Engineer: The target is the PRiA4b ORF-3-like protein from Sulfobacillus: MGLMATRSFLYDIQVTLLDMPWPVWRRLLVPSTITFKKFHEAIQIAMGWQNYHLFEFRYGPIAISIPDEDFLVDEFHFDARWKKLSSLNLSTSDVMSYLYDFGDNWVHLIHVKGIRPLEHRELSVRCTGGEGACPPEDVGGPYGYEQFLQTIYDSEDPEANHLLDWAGGSFDPWAFDRNHVNKEMAQRFKK

The starting minibinder is: MEYTEEELIKIIREAMKEAKKLKDEEELEEYMKKLEEELRKYGNEKFIALAFHLAYRVFRKFKRR

Here is the predicted structure of the unmutated complex.
Amino acid sequence: MGLMATRSFLYDIQVTLLDMPWPVWRRLLVPSTITFKKFHEAIQIAMGWQNYHLFEFRYGPIAISIPDEDFLVDEFHFDARWKKLSSLNLSTSDVMSYLYDFGDNWVHLIHVKGIRPLEHRELSVRCTGGEGACPPEDVGGPYGYEQFLQTIYDSEDPEANHLLDWAGGSFDPWAFDRNHVNKEMAQRFKK
Amino acid sequence: MEYTEEELIKIIREAMKEAKKLKDEEELEEYMKKLEEELRKYGNEKFIALAFHLAYRVFRKFKRR
Repeated sequence: MGLMATRSFLYDIQVTLLDMPWPVWRRLLVPSTITFKKFHEAIQIAMGWQNYHLFEFRYGPIAISIPDEDFLVDEFHFDARWKKLSSLNLSTSDVMSYLYDFGDNWVHLIHVKGIRPLEHRELSVRCTGGEGACPPEDVGGPYGYEQFLQTIYDSEDPEANHLLDWAGGSFDPWAFDRNHVNKEMAQRFKK
Repeated sequence: MEYTEEELIKIIREAMKEAKKLKDEEELEEYMKKLEEELRKYGNEKFIALAFHLAYRVFRKFKRR
């Protein structure tokens, strides 16, 4: 009766970045007890973005984001800083969208793959798998990323080295380092 | 659900791609009715709502610009 009576769960969630030329996804174990703001931060870590932009989750008619001057609080719009994942009573096979950066328009499918009771002190998000590198921050959305890739792989293009330097010196579109992601998760959630 | 993860993602990507091509709200309504009919067999109302939302968002973004 104890832990089951608290209605806390661990969600097994796949987050897939849409509009990519090859698969880019992360598989996460997510405590139901975190807020959507914390969930957003976990996705940022898992993808490798810097959290420079706004975001929005969408679940059926419900929108969840950080309020700004245009934010309308009503029965369908919630503040990600206070709204917990548990409040949606998610089921296996539920889907929602996650939009990061309204200018670059990085849209993700979030798919609940499994649910189990939360065990004591499971407070951290953990990454159990993934594929592909996320596009560089501020690259200009899916179109900008396509141009970036074409440029860095054209050895005759004089901008190739400039773009690579801008992106951090090198860029491997297939790179994914689960251990690095989980080190950052542990630091952020103080495992 | 009868469809795989890849099939669901393909459906959403196609809906977003088709939404870019729509000229006005009449075409959008026709497309949304077609999409709902195709997706009704899933029985997953949240997936249908998600596909509608993303297609509508794409339509508004490209129509206004």

Analyst: The structures and binding effects discussed here, however plausible, are computed rather than measured.

Engineer: What happens to binding with lysine in place of the binder's Glu5?

Analyst: It likely drops sharply. Glu5, in the first helix, hydrogen-bonds to target His111 and forms a salt bridge with target Lys113. The variant cannot be placed reliably, but a positive charge probably clashes with Lys113.

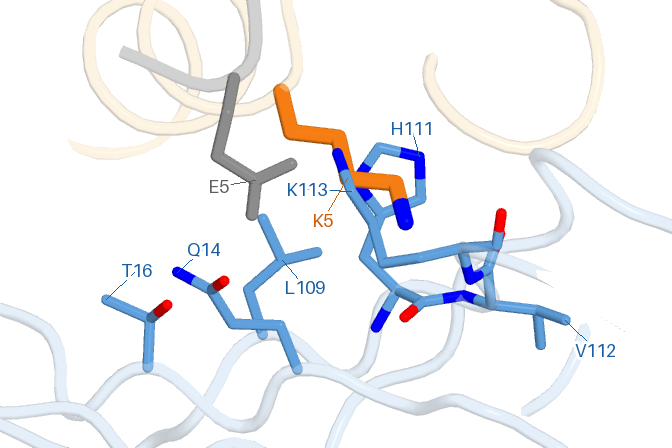
Lysine (orange) in place of Glu5 (gray), overlaid on the earlier pose, near target His111 and Lys113 (blue). Only one of the repeated predictions is pictured each time, with dashes for its possible hydrogen bonds; the discussion ignores those that don't recur across predictions.

Engineer: Evaluate leucine in place of Glu5: better, worse or equivalent?

Analyst: A worse binder, as predicted, with an uncertain pose. Leucine cannot hydrogen-bond to target His111 or Lys113, which suggests that packing alone is insufficient here.

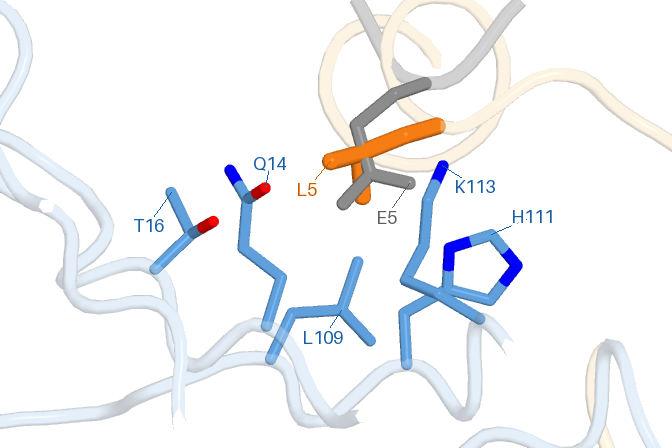
Leucine in place of Glu5, near target His111 and Lys113.

Engineer: Predict how alanine in place of the binder's Leu8 affects complex formation.

Analyst: It is predicted to be strongly disfavoured. Leu8 only grazes target His111, and the variant has no dependable pose, so contacts explain little. Leucine may support the binder's own fold.

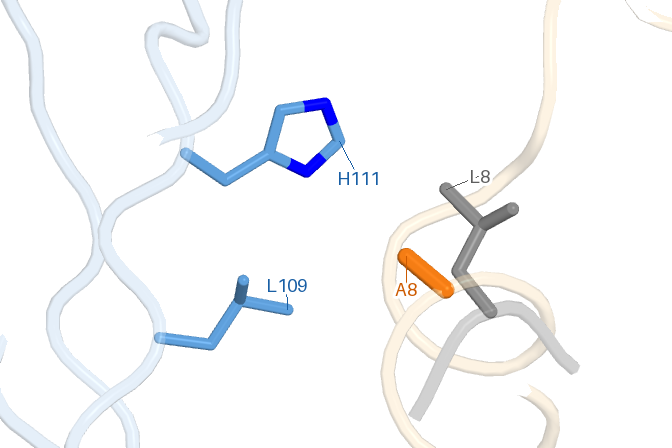
Alanine in place of Leu8, near target Leu109 and His111.

Engineer: Does a variant with lysine in place of Glu5 and serine in place of Leu50 keep, gain or lose binding?

Analyst: It likely loses a great deal. Leu50, in the binder's third helix, rests against target Val95, Met96 and Ser97, a strand that small, polar serine would cover poorly. But the pose is unresolved, and the lysine already fares badly alone, so serine's share is unknown.

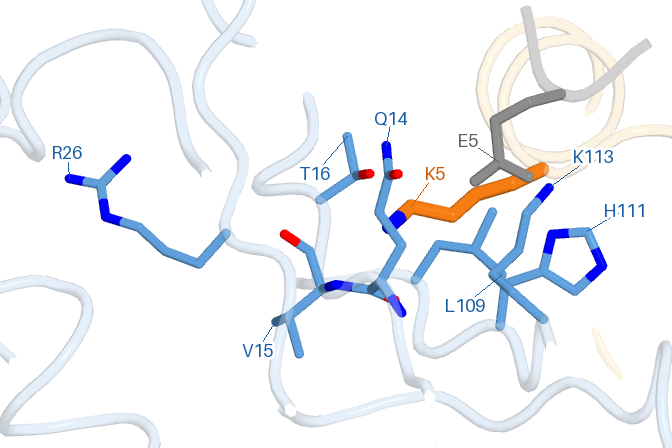
Lysine in place of Glu5, overlaid on the earlier pose, near target His111 and Lys113.

Engineer: Do phenylalanine in place of Met16 and serine in place of Lys61 leave the binder's affinity intact?

Analyst: No, predicted affinity drops. Met16 lightly brushes target Leu18 and Asp19, while Lys61 skims the target loop carrying Phe102, Gly103 and Asn105. With no trustworthy pose, neither the added bulk nor the lost reach can be singled out.

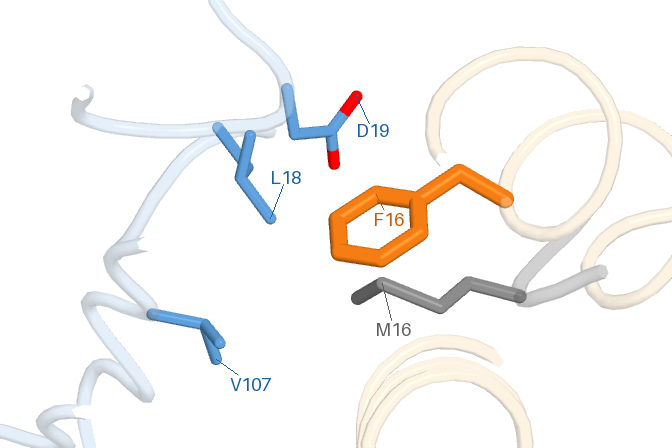
Phenylalanine in place of Met16, near target Leu18 and Asp19.

Engineer: If the incumbent, still the starting design, acquires isoleucine in place of Phe47, which way does binding move?

Analyst: Probably nowhere. Both side chains lie against target Val95, so a nonpolar contact seems sufficient without a ring. Binder Tyr3 gains a hydrogen bond to the backbone of target Ser93, but Phe47 stays.

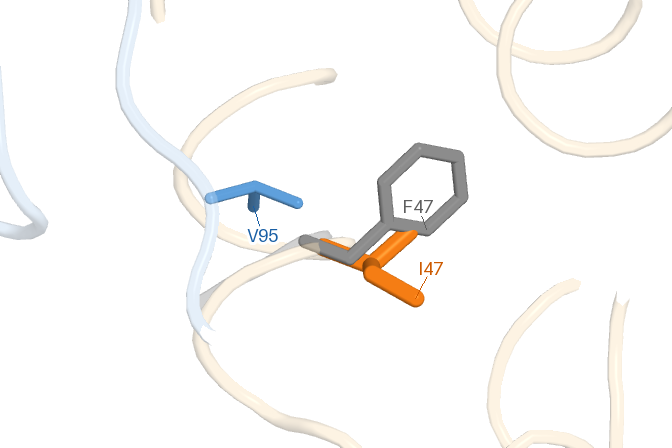
Isoleucine in place of Phe47, beside target Val95.

Engineer: What happens to binding with glutamine in place of the binder's Arg13?

Analyst: It likely goes up. Arginine makes no lasting contact, whereas glutamine leans on target Leu18 and hydrogen-bonds to the backbone of target Asp19. Its shorter, neutral side chain seems to fit this loop. This variant becomes the incumbent.

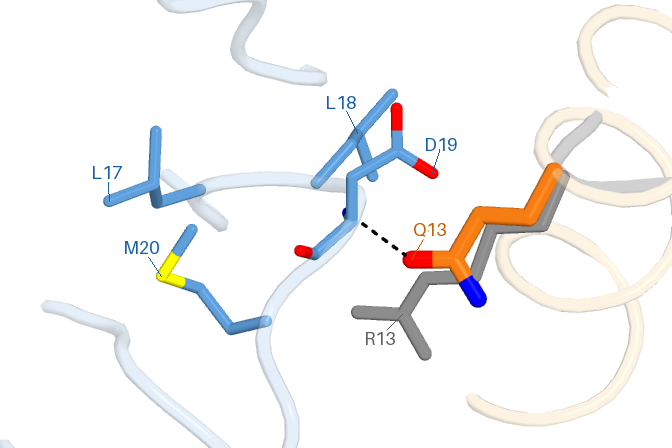
Glutamine in place of Arg13, near target Leu18 and Asp19.

Engineer: Evaluate lysine in place of that Gln13.

Analyst: A worse binder, by prediction. Lysine gives up the packing and backbone bond, only grazing target Asp19 and Met20, although binder Ile12 gains contact with target Leu109. As with arginine, positive charge near Asp19 seems a poor substitute for glutamine's fit.

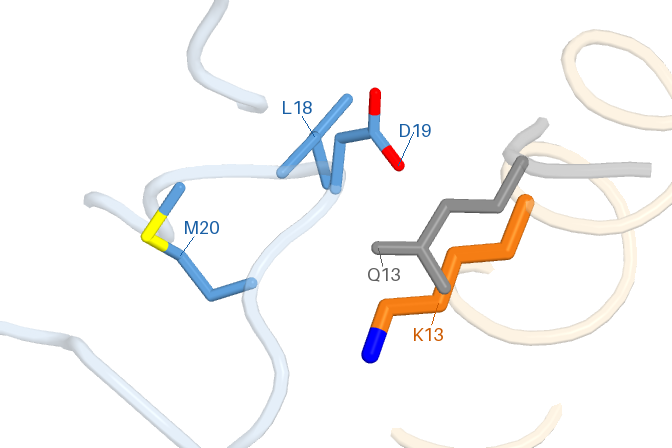
Lysine in place of Gln13, near target Leu18, Asp19 and Met20.

Engineer: Predict how threonine in place of the binder's Glu5 affects complex formation.

Analyst: It is predicted to be favoured. The salt bridge goes, but threonine hydrogen-bonds to target His111 and Lys113 and nestles against Gln14 and His111. Binder Leu8 also settles onto His111. The site apparently needs hydrogen bonding without positive charge, rather than an acid. Thr5 joins Gln13 in the incumbent.

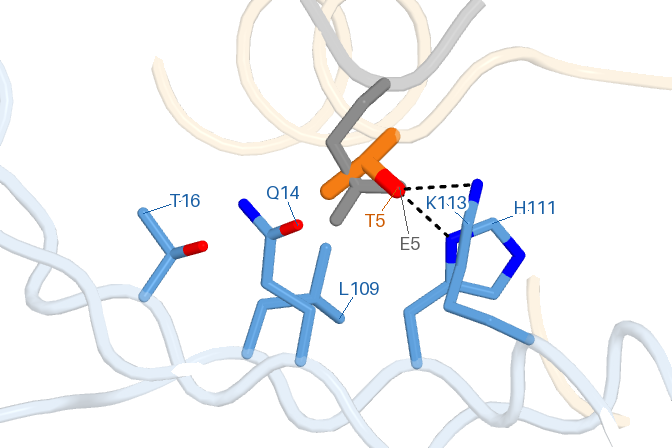
Threonine in place of Glu5, near target Gln14, His111 and Lys113.

Engineer: With arginine in place of Leu50 and isoleucine in place of Leu54, does the binder keep, gain or lose binding?

Analyst: It likely loses heavily, and its placement becomes uncertain. Leu50 covers target Val95 through Ser97, and Leu54 meets target Val107. Burying arginine's charge on that largely nonpolar surface is a plausible cause, though neither change is tested alone.

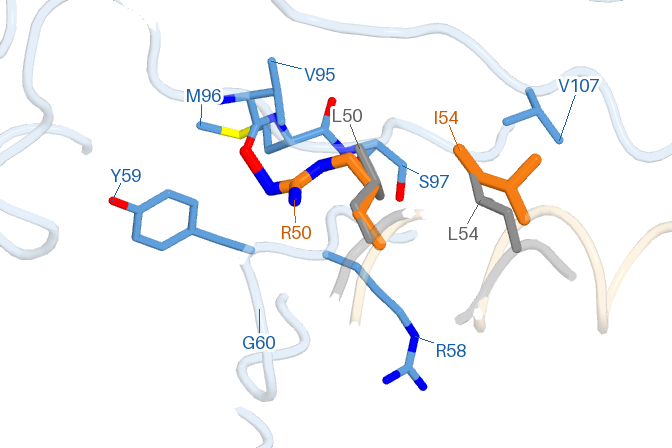
Arginine in place of Leu50 and isoleucine in place of Leu54, near target Val95, Met96, Ser97 and Val107.

Engineer: Does arginine in place of the binder's Met16 leave affinity intact?

Analyst: Yes, predicted affinity holds. Arginine turns a faint contact into a salt bridge with target Asp19, and binder Ile12 meets target Leu109. However, binder Gln13 trades its bond to Asp19's backbone for another to that residue, and binder Lys61 loses its bond to target Gly103's backbone. These shifts may cancel, and Met16 stays.

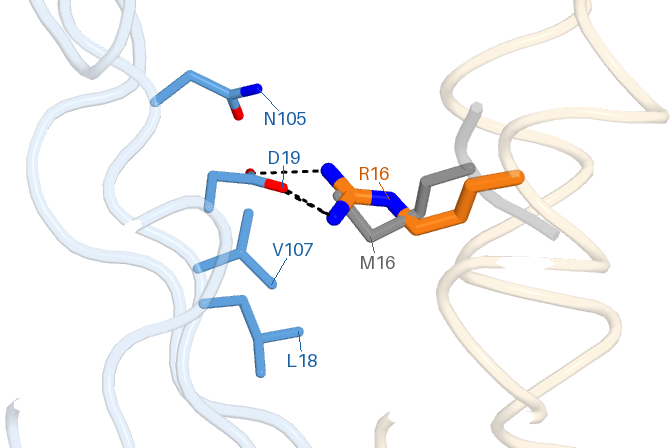
Arginine in place of Met16, near target Leu18 and Asp19.

Engineer: If the incumbent acquires glutamine in place of Glu2 and arginine in place of Lys61, which way does binding move?

Analyst: Far downward, most likely. Glu2's faint contact with target Ser93 disappears. Arg61 bonds to the backbone of target Phe102 instead of Gly103 and lies against Asn105. These modest differences don't explain so large a drop.

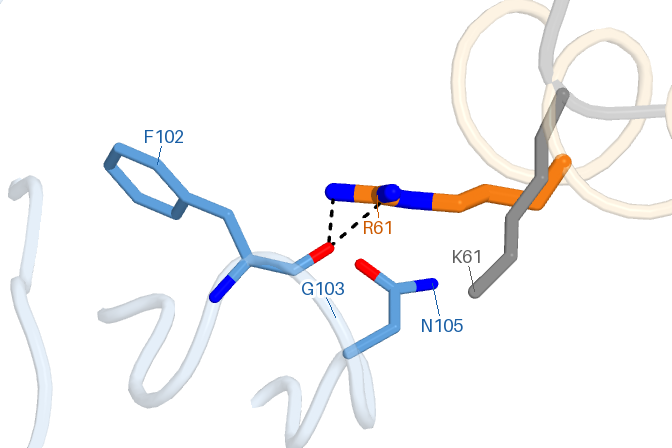
Arginine in place of Lys61, near target Phe102, Gly103 and Asn105.

Engineer: What happens to binding with tyrosine in place of the binder's His53?

Analyst: It likely stays put. Both rings lie against target Arg58, but the hydrogen bond moves from Arg58 to target Glu56. One polar ring seems about as good as the other, and His53 remains.

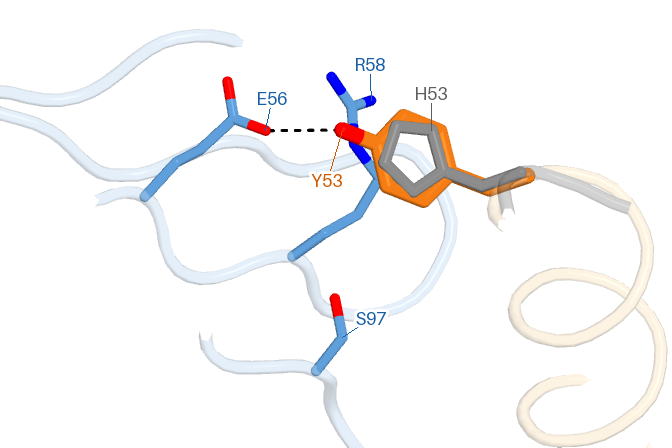
Tyrosine in place of His53, near target Glu56 and Arg58.

Engineer: Evaluate valine in place of the binder's Gln13.

Analyst: A much worse binder, as modelled, with no reliable pose. Valine's side chain cannot hydrogen-bond to target Asp19's backbone and may be too short to reach Leu18. It also suits helices poorly.

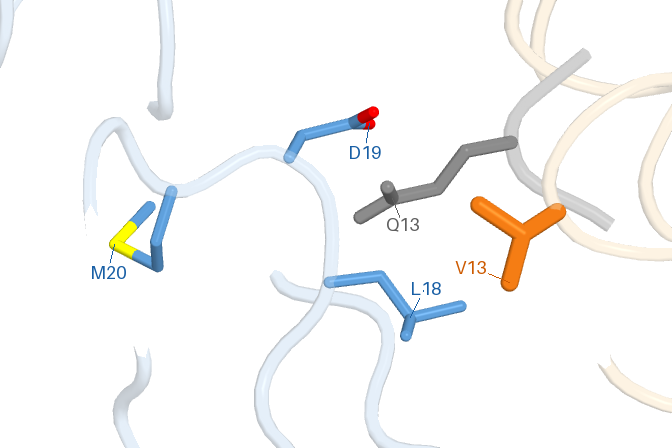
Valine in place of Gln13, near target Leu18 and Asp19.

Engineer: Predict complex formation with arginine in place of the binder's Lys46 and phenylalanine in place of His53.

Analyst: It is predicted to be strongly disfavoured. Arginine keeps lysine's packing on target Tyr59, adding a hydrogen bond there and a salt bridge to target Asp94. Phenylalanine still meets target Arg58 but lacks the hydrogen bonding of histidine or tyrosine. That loss may matter, though the pairing leaves the cause open.

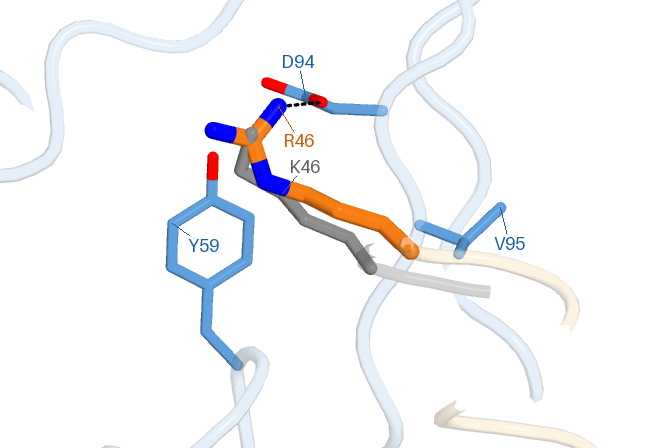
Arginine in place of Lys46, near target Tyr59 and Asp94.

Engineer: With valine in place of Leu54 and asparagine in place of Arg57, does the binder keep, gain or lose binding?

Analyst: It likely gains. Valine still meets target Val107, and asparagine keeps the hydrogen bond to target Asn105 while giving up contact with Leu99. Elsewhere, binder Met16 settles against target Leu18 and Asp19, and binder Lys20 forms a salt bridge with Asp19. The smaller side chains may let the binder seat better, but neither earns individual credit. Both are carried forward.

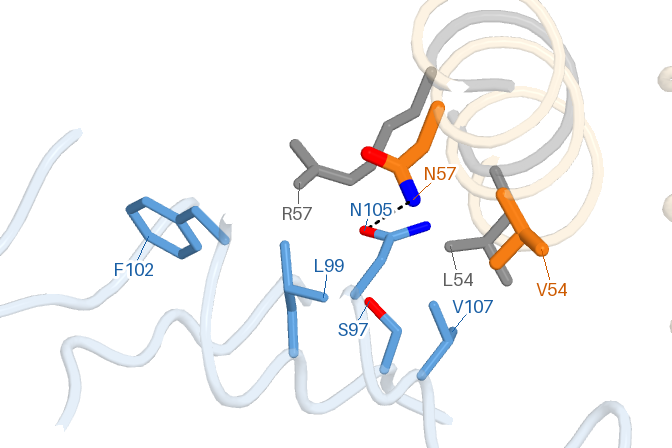
Valine in place of Leu54 and asparagine in place of Arg57, near target Leu99, Asn105 and Val107.

Engineer: Which design is best overall?

Analyst: That last variant, combining Thr5, Gln13, Val54 and Asn57. It is predicted to bind far better than the start, with a confidently modelled interface.

Its sequence is: MEYTTEELIKIIQEAMKEAKKLKDEEELEEYMKKLEEELRKYGNEKFIALAFHVAYNVFRKFKRR

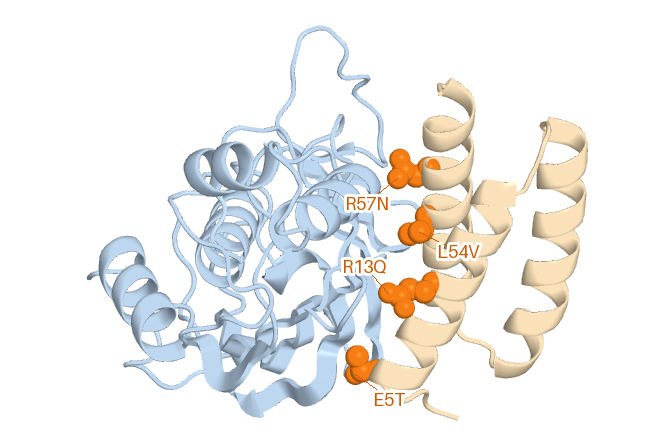
The final complex, with the target pale blue, the binder pale orange and the changed side chains as orange spheres.

Engineer: What does this target want from a binder?

Analyst: On the binder's first helix, the predictions favour a small hydrogen-bonding residue at position 5, facing target His111 and Lys113, with leucine at 8. Glutamine at 13 suits the target's Leu18–Asp19 loop, supported by binder Met16 and Lys20.

On the third helix, they favour nonpolar side chains at 47, 50 and 54 over target Val95 through Ser97 and Val107, and a polar ring at 53 beside target Arg58. Binder Asn57 and Lys61 supply hydrogen bonds to the target loop spanning Phe102 to Asn105.

They argue against lysine or leucine at 5, alanine at 8, and positive charge or valine at 13. Polar or charged residues at 50 and phenylalanine at 53 are suspect, though only from paired changes. An added salt bridge does not by itself ensure better predicted binding.